Designing a minibinder against a Devosia gene transfer agent family protein

The binder covers a largely hydrophobic surface formed by several helices of the target, a gene transfer agent family protein from Devosia, along with neighbouring loops. All structures and binding outcomes here are predictions, with no experimental measurement behind them.

Target sequence: MSRSGKTPPLDWADGTYEFALGWGELSELQDACNAGPFVVLARLASSQWRIEDVATTIRLGLIGSGVDPAKALKLIKTYVEARPQDLVVNASFARGILETSIVGAPEEPPGEPKRRRAKKASD

Starting binder, 94 residues: DAFRAFFRLSPKTRRKLFEIGLSYIPKMKDPPKLYDLMDSFMTGEISLEEFVDALRREARSSDDEHWRDFAREVLELFEEEEEEEEEEEEEEED

Structure prediction before any mutation:
């Protein structure tokens, strides 16, 4: 079974959440968006998304990472449906979530911590 | 095990396949044809062998040069994937 790619914890909406769409979530996405997962991701990546592409991807990503479905729906109503001025930002977020689930996390930047004890040593 | 062939590809290969598809969508005469092929493979409607056979036919005979280029680029990507797998298997012998 392909393990869905899970995002690291991300600051979104009112908190910090992980997102992942497994096979079940991808199947629901396809039904809700009336398009296969490649098409939905391509629309998100090319700024040709529909509102349901954005809202459904984030909702199912929350559910796939373990958020209660009722809570996920409330978050979508509050932070996506009620905030159309944020759709472009949320579309970028949805793109990253779905991309991670389908093709894996983007190439990770070097995780080397360069500052080790400059200011912290005074504590 | 309900794995789909697409998800058995390495993450590197899946990402490159998506990027290639995305780059050709604006160039093609018939983008829905590419959409259908990619989603059929992604959802398991067609196997890897069926996907590759379709790409070989398009590379040989499509009247859209961008389709032919897309097909060739994806086939080259899969050849790279196969070479990497062969190298890993040869390491097991020692």
């Amino acid at each position: 079974m392909s393990r869905s790619g899970k995002t690291p914890p991300l600051d979104w909406a009112d908190g910090t959440y992980e997102f992942a769409l497994g096979w079940g979530e991808l199947s629901e996405l396809q039904d809700a968006c009336n398009a296969g997962p490649f098409v939905v991701l391509a629309r998100l990546a090319s700024s040709q998304w529909r509102i349901e592409d954005v809202a459904t991807t984030i909702r199912l990503g929350l559910i796939g990472s373990g958020v209660d479905p009722a809570k996920a729906l409330k978050l979508i109503k509050t932070y996506v449906e009620a905030r159309p001025q944020d759709l472009v930002v949320n579309a970028s977020f949805a793109r990253g979530i779905l991309e991670t689930s389908i093709v894996g996390a983007p190439e990770e930047p070097p995780g080397e911590p360069k500052r080790r004890r400059a200011k912290k040593a005074s504590d | 095990d309900a794995f789909r062939a697409f998800f058995r590809l390495s993450p590197k290969t899946r990402r490159k396949l998506f990027e290639i598809g995305l780059s050709y969508i604006p160039k093609m005469k018939d983008p829905p044809k590419l959409y259908d092929l990619m989603d059929s493979f992604m959802t398991g409607e067609i196997s890897l062998e069926e996907f590759v056979d379709a790409l070989r036919r398009e590379a040989r005979s499509s009247d859209d040069e961008h389709w032919r280029d897309f097909a060739r680029e994806v086939l080259e990507l899969f050849e790279e994937e196969e070479e990497e797998e062969e190298e890993e298997e040869e390491e097991e012998e020692d």

Mutations are always in the binder. Each variant is built on and compared with the current lead, initially the starting design.

1. Arg4 to Ser and Phe6 to Met alter the binder's opening loop, where Arg4 rests on target Trp23 and Phe6 on target Ile102. What is the expected affinity change? Result: A large decrease. The variant cannot be placed reliably on the target. Losing either the long arginine or the aromatic ring may loosen this loop.

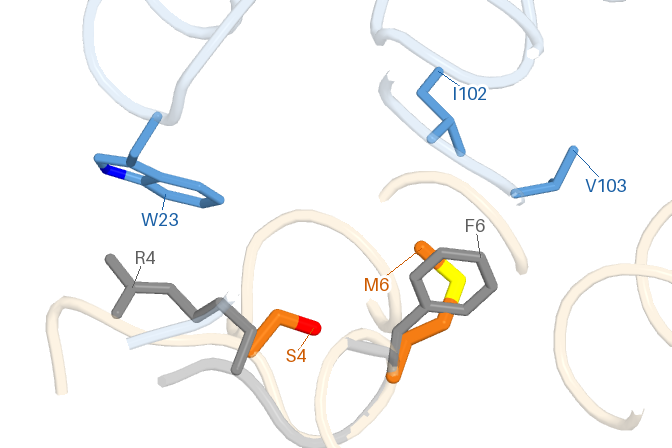
Arg4 to Ser and Phe6 to Met near target Trp23 and Ile102, with old side chains gray, new ones orange and target residues blue. Each close-up shows one of several predicted models, with close polar atoms joined by dashes; some don't hold up in repeat predictions, and the text doesn't count them.

2. Phe7 to Leu changes a loop contact with target Ile102, and Leu34 to Val a second-helix contact with target Phe38. Is the pair predicted to be harmful or helpful? Result: Very harmful, apparently. No dependable binding arrangement emerges. Both replacements are smaller and may leave hydrophobic surface uncovered.

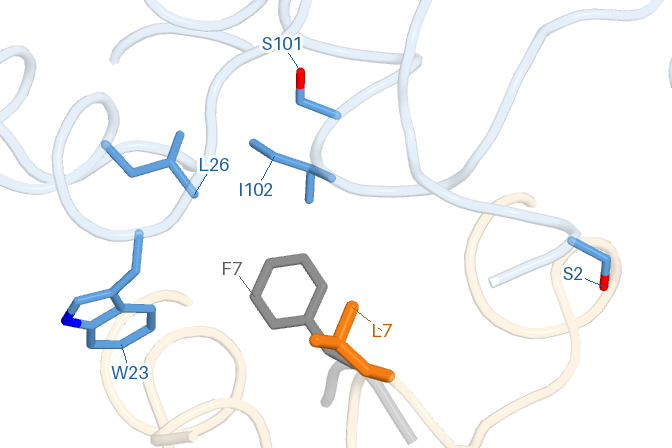
Phe7 to Leu near target Trp23, Leu26 and Ile102.

3. This variant combines Asp1 to Val, Phe18 to Leu, Met38 to Leu and Asp39 to Thr. Asp1 has no steady partner, Phe18 in the first helix covers target Phe38, Leu41 and Val103, and Met38 in the second meets target Phe38. Asp39 hydrogen-bonds to the target backbone at Gly36, Phe38 and Val39. Would predicted binding be weaker or stronger? Result: Much weaker, most likely. The binder's placement becomes uncertain. Disturbing Asp39's bonds is a plausible cause, but four mutations share the result.

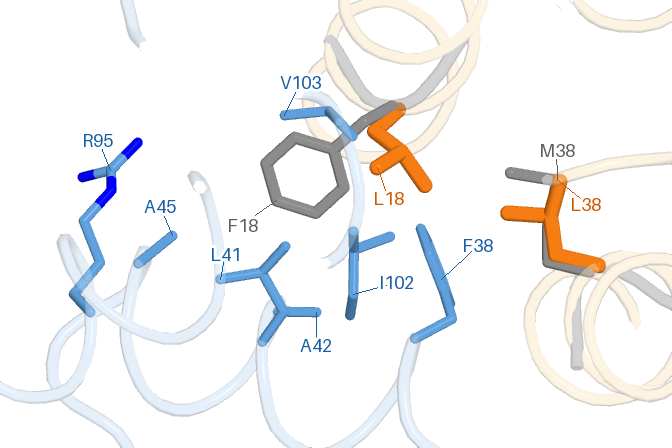
Phe18 to Leu and Met38 to Leu near target Phe38, Leu41 and Val103.

4. Asp39 to Asn, alone, replaces the carboxylate making those backbone bonds with a neutral amide. Is the prediction better, worse or a tie? Result: Far worse. Again there is no trustworthy model of the complex. Asp39 sits at the start of a target helix, where exposed backbone NH groups favor a negatively charged acceptor. Asparagine has nearly the same shape, so the charge and second accepting oxygen probably matter.

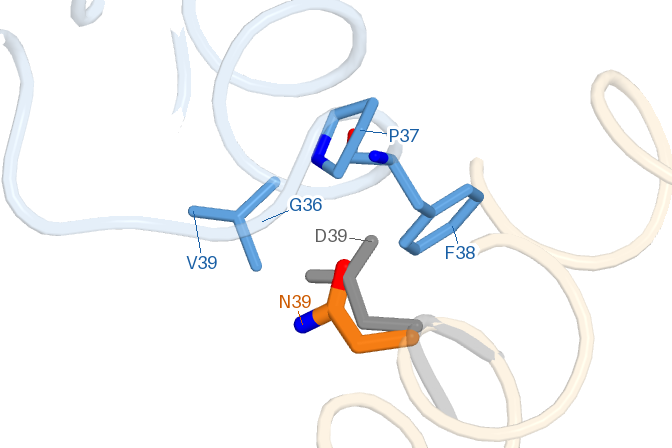
Asp39 to Asn beside target Gly36, Pro37, Phe38 and Val39.

5. Thr43 to Met lengthens a second-helix residue that only grazes target Trp23, Gln30 and Pro37. How is affinity expected to change? Result: An increase, and this variant becomes the current lead. Met43 lies against target Trp23, Leu26, Ser27 and Pro37. Its flexible, nonpolar chain seems to fill space that threonine cannot reach, outweighing the loss of Asp39's bond to target Gly36.

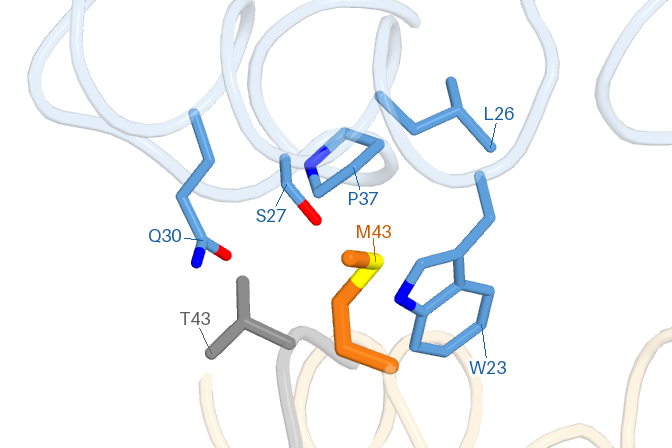
Thr43 to Met among target Trp23, Leu26, Ser27, Gln30 and Pro37.

6. Phe3 to Met and Arg14 to Val come with Glu87 to Asp and Glu91 to Gln. Phe3 contacts target Trp23, while Arg14 in the first helix bonds to the backbone of target Ile102 and leans on Val103. In the fourth helix, Glu87 has no steady partner and Glu91 touches target Asp123. Harmful or helpful, as modelled? Result: Very harmful, apparently. The binder shifts, Val14 keeps only faint contacts, and the other three new residues hold none steadily. Losing arginine's hydrogen bond and the ring against Trp23 could both contribute.

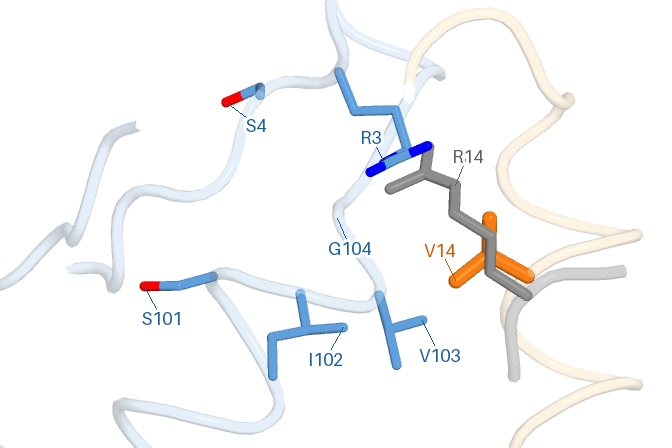
Arg14 to Val near target Arg3, Ile102 and Val103.

7. Arg15 to Asn accompanies Leu34 to Met. Arg15, in the first helix, forms a salt bridge with target Glu99, touches Val103 and bonds to the backbone of Gly104 and Ala105. Leu34 meets target Phe38. Is weaker or stronger binding predicted? Result: Weaker, most likely. Asn15 only brushes Glu99 and Val103, and Met34 hardly reaches Phe38. Binder Ile25 also loses Phe38, although Leu22 gains target Ala45. Asparagine probably lacks the reach and charge to replace arginine, but Met34 may contribute too.

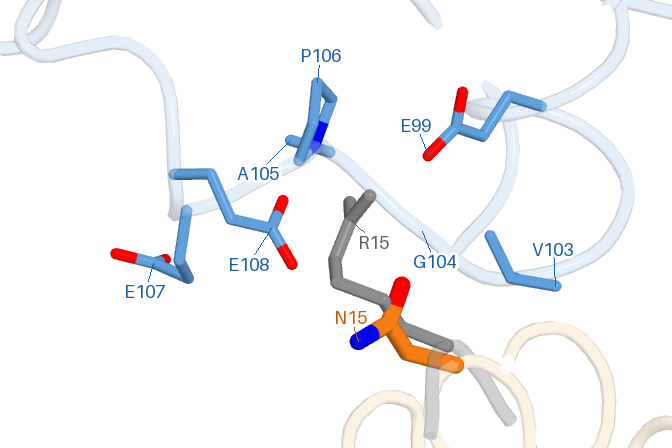
Arg15 to Asn near target Glu99, Val103, Gly104 and Ala105.

8. Phe7 to Trp is paired with Phe18 to Leu. In the current lead, Phe7 touches target Trp23, Leu26 and Ile102, and Phe18 touches target Phe38 and Leu41. Better, worse or a tie in the prediction? Result: Better, and both mutations are kept. The binder repositions, with Trp7 retaining the same partners, Leu18 meeting target Phe38, Ile102 and Val103, and Leu22 gaining Phe38. The larger ring may fill its site more fully while leucine lets the helix settle. Leu18 is evidently acceptable here, which points toward the other mutations in variant 3.

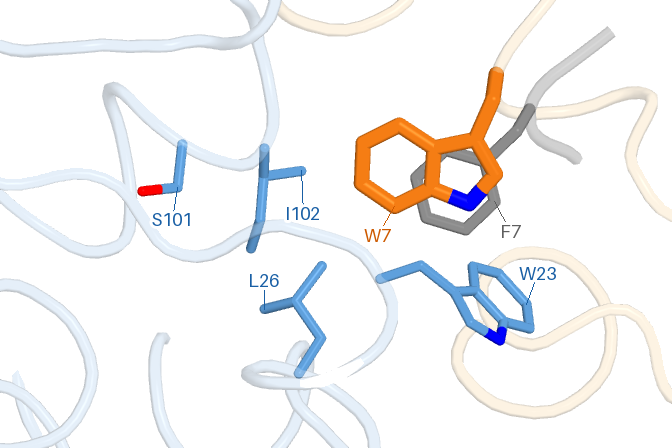
Phe7 to Trp beside target Trp23, Leu26 and Ile102.

9. Arg14 to Trp replaces the residue bonded to target Ile102's backbone, and Glu80 to Lys reverses a fourth-helix charge with no steady target contact. What is the expected affinity change? Result: A large decrease. Trp14 touches Val103 but lacks the bond, and Lys80 finds no partner. Binder Phe6 loses target Ile102, and Trp7 loses Trp23 and Leu26. Together with variant 6, this suggests that arginine helps anchor the end of this target helix, though neither variant changes it alone.

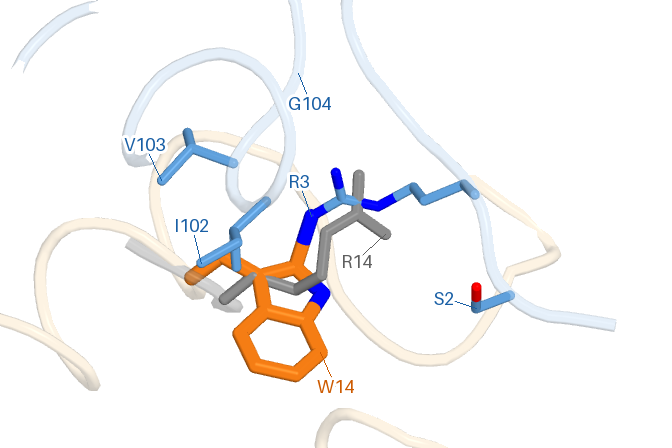
Arg14 to Trp near target Ile102, Val103 and Gly104.

10. Leu22 to Tyr and Ile25 to Leu alter first-helix residues that both touch target Phe38, with Leu22 also reaching Ala42. Are they predicted to harm or help? Result: Neither, apparently, so the current lead stays. Tyr22 adds target Leu41 and a hydrogen bond to Phe38's backbone, but Leu25 makes only glancing contact. Binder Met42 loses target Pro37 and Met43 loses Trp23, so gains and losses may cancel.

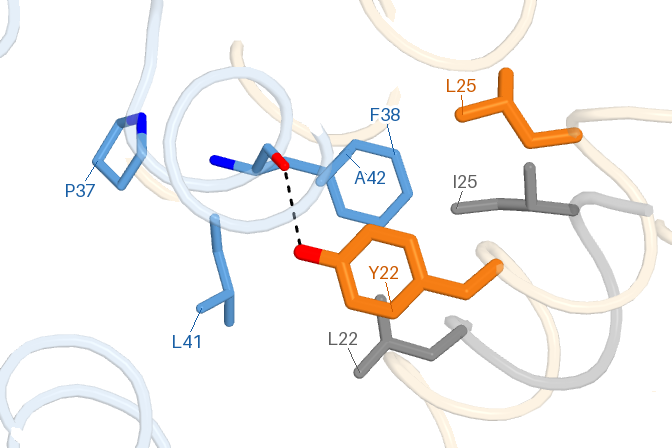
Leu22 to Tyr and Ile25 to Leu near target Phe38, Leu41 and Ala42.

11. Leu18 to Gln changes the residue between target Phe38, Ile102 and Val103, and Glu84 to Tyr changes a fourth-helix residue with no steady partner. Would modelled binding be weaker or stronger? Result: Much weaker, most likely. The binder moves, Gln18 touches only target Leu41, and Tyr84 stays unengaged. A polar amide probably suits this greasy site poorly compared with leucine or phenylalanine.

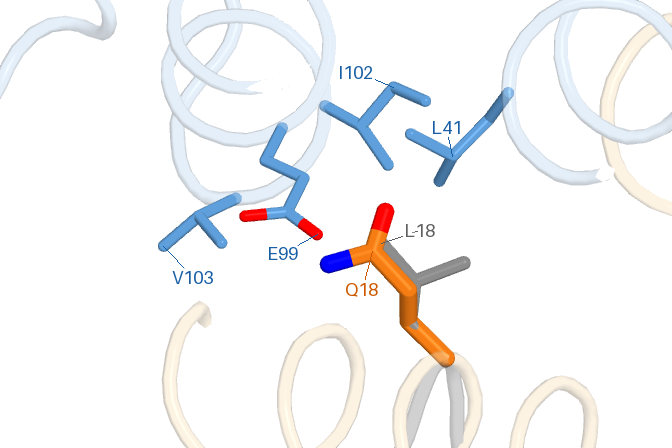
Leu18 to Gln near target Leu41, Ile102 and Val103.

12. Pro11 to Ser and Gly21 to Ala change first-helix residues that just skim target Val103 and Phe38, respectively. Is the prediction better, worse or a tie? Result: Better, and the current lead takes both. Ser11 hydrogen-bonds to Val103's backbone, and Ala21 sets its methyl group against Phe38. Alanine also favors a helix more than glycine does, so either mutation could account for the gain.

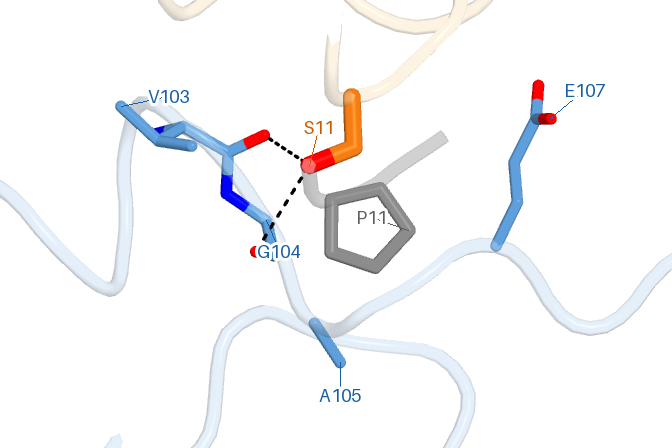
Pro11 to Ser near target Val103, Gly104 and Ala105.

13. Asp39 to Ile comes with Glu88 to Trp. Asp39 now bonds to the backbone of target Phe38 and Val39, while Glu88 in the fourth helix has no steady contact. How is affinity expected to change? Result: A large decrease. No convincing bound position is found. Isoleucine's side chain cannot accept hydrogen bonds, a likely cause given variant 4, although Trp88 is not tested separately.

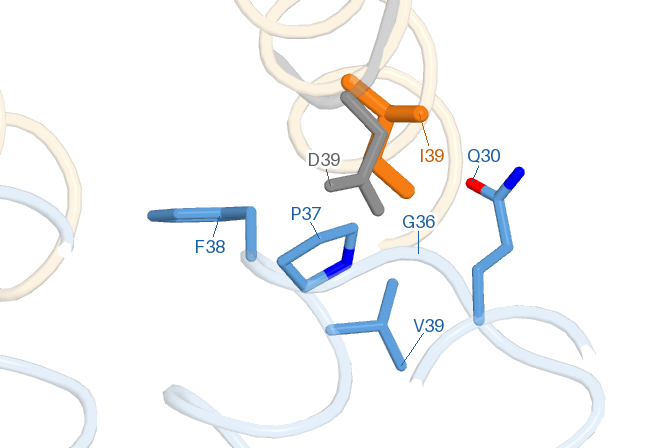
Asp39 to Ile beside target Gly36, Phe38 and Val39.

14. Met42 to Ile puts a shorter, branched side chain at a second-helix position touching target Phe38 and Ile102. Harmful or helpful, as modelled? Result: Neither, apparently, and it is set aside. The binder shifts, leaving Ile42 in light contact with target Trp23 and Phe38. Methionine's close fit here seems dispensable.

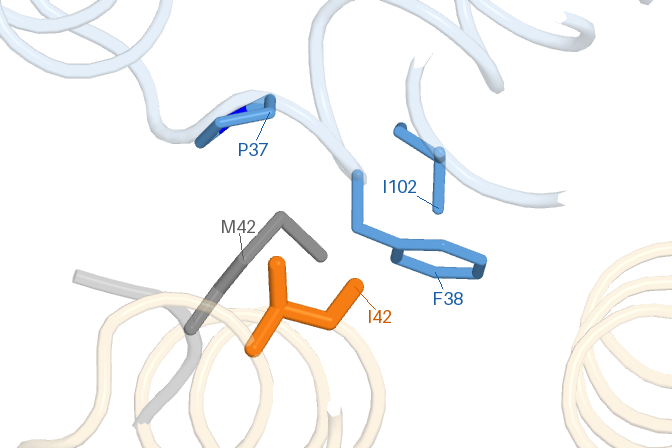
Met42 to Ile near target Pro37, Phe38 and Ile102.

15. Tyr35 to His changes a second-helix ring lying on target Phe38 and Val39, and Glu91 to Gly removes a side chain that grazes target Lys120. Is weaker or stronger binding predicted? Result: Probably neither; roughly equal, so neither is kept. His35 retains both partners and Gly91 has no steady one. A smaller ring appears sufficient.

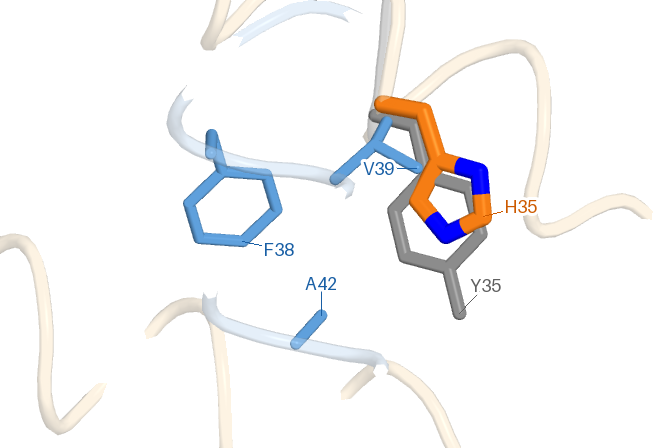
Tyr35 to His near target Phe38, Val39 and Ala42.

16. His66 to Phe changes a fourth-helix residue with no steady target contact. Better, worse or a tie in the prediction? Result: Tie, leaving the current lead unchanged. Phe66 makes no steady contact either, presumably being too distant to matter.

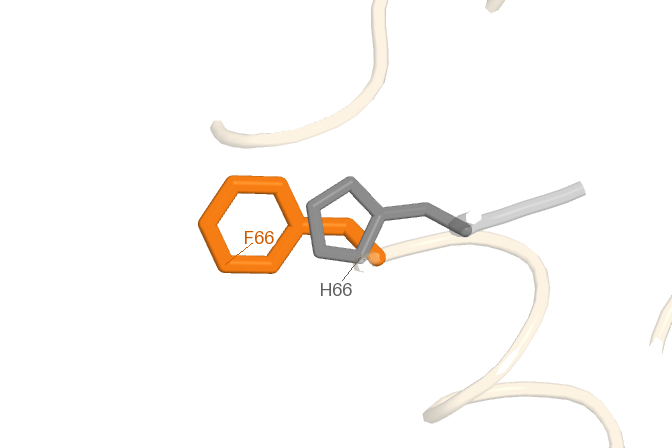
His66 to Phe, with no target residue close enough to show.

17. This variant combines Phe6 to Gln, Leu22 to Ile, Met43 to Glu and Glu92 to Asp. Phe6 touches target Ile102, Leu22 touches Phe38 and Ala42, and Met43 touches Trp23, Leu26 and Pro37. Glu92 has no steady partner. What is the expected affinity change? Result: A large decrease. The modelled complex becomes unreliable. Putting polar Gln6 and charged Glu43 against nonpolar surface is the likeliest explanation, though no mutation is isolated.

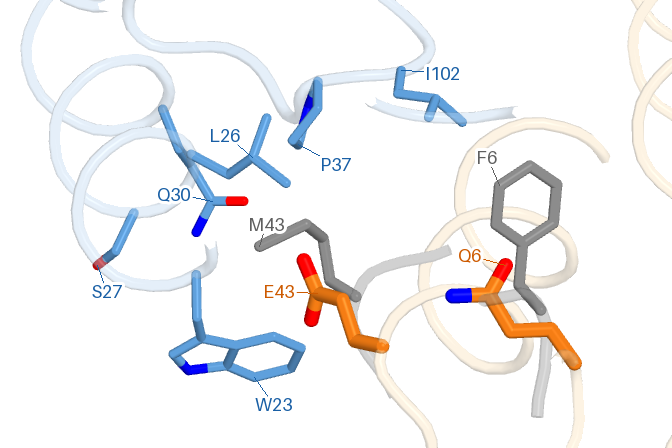
Met43 to Glu and Phe6 to Gln near target Trp23, Leu26, Pro37 and Ile102.

18. Asp1 to Ser, Arg4 to His, Thr13 to Ala and Met42 to Ile come together. Asp1 and Thr13 have no steady partners, Arg4 rests on target Trp23, and Met42 on target Phe38 and Ile102. Is the set predicted to harm or help? Result: Helpful, apparently, and all four are kept. The binder shifts and His4 holds Trp23, while Ile42 makes only light contacts and Ser1 and Ala13 no steady ones. Binder Leu18 loses target Leu41, and Met43 loses Leu26. The contacts do not explain the gain. Ile42 alone ties, so the other mutations or the combination probably matter.

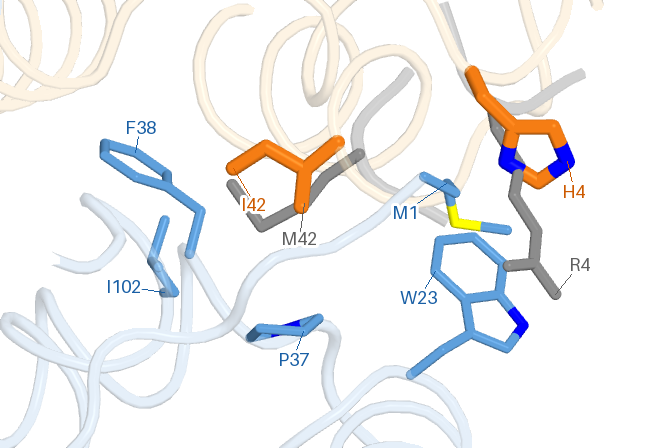
Met42 to Ile and Arg4 to His near target Trp23, Phe38 and Ile102.

19. Ile25 to Val trims a first-helix residue touching target Phe38. Would modelled binding be weaker or stronger? Result: Probably neither; roughly equal, so the current lead stays. Val25 still reaches Phe38, and binder Leu18 regains target Leu41. The extra carbon seems unnecessary.

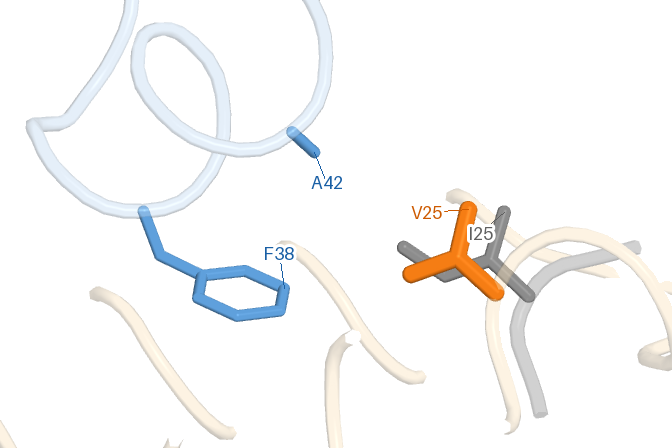
Ile25 to Val near target Phe38 and Ala42.

The best design is variant 18, which also carries the mutations from variants 5, 8 and 12. It is predicted to bind far better than the starting design, with a confidently modelled interface.

Final sequence: SAFHAFWRLSSKARRKLLEIALSYIPKMKDPPKLYDLMDSFIMGEISLEEFVDALRREARSSDDEHWRDFAREVLELFEEEEEEEEEEEEEEED

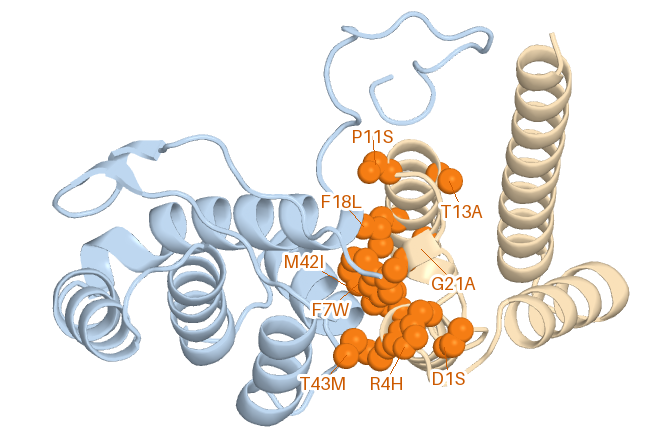
The final complex, with the target pale blue, the binder pale orange and side chains that differ from the start as orange spheres.

The predictions favor nonpolar cover for two patches on this target. Around target Phe38, the binder supplies Leu18, Ala21, Leu22, Ile25, Tyr35 and Met38, with Leu18 also reaching target Ile102 and Val103. Across target Trp23, Leu26, Pro37 and Ile102, it uses rings at positions 4, 6 and 7 and a long hydrophobic side chain at 43.

They also favor polar side chains that meet exposed target backbone. The clearest case is binder Asp39 at target Phe38 and Val39, where even asparagine fares poorly. Binder Arg14 and Ser11 bond near the end of another target helix, at Ile102 and Val103, and Arg15 beside them appears worth keeping. Binder Glu88 pairs with target Arg116 and Lys120 in the final model, but its value is not isolated.

Binder positions 25, 35, 42 and 66 tolerate modest changes. The predictions argue against replacing Asp39 or Arg14 and, on evidence from combined mutations, against giving up the rings at 6 and 7 or placing polar side chains at 18 and 43.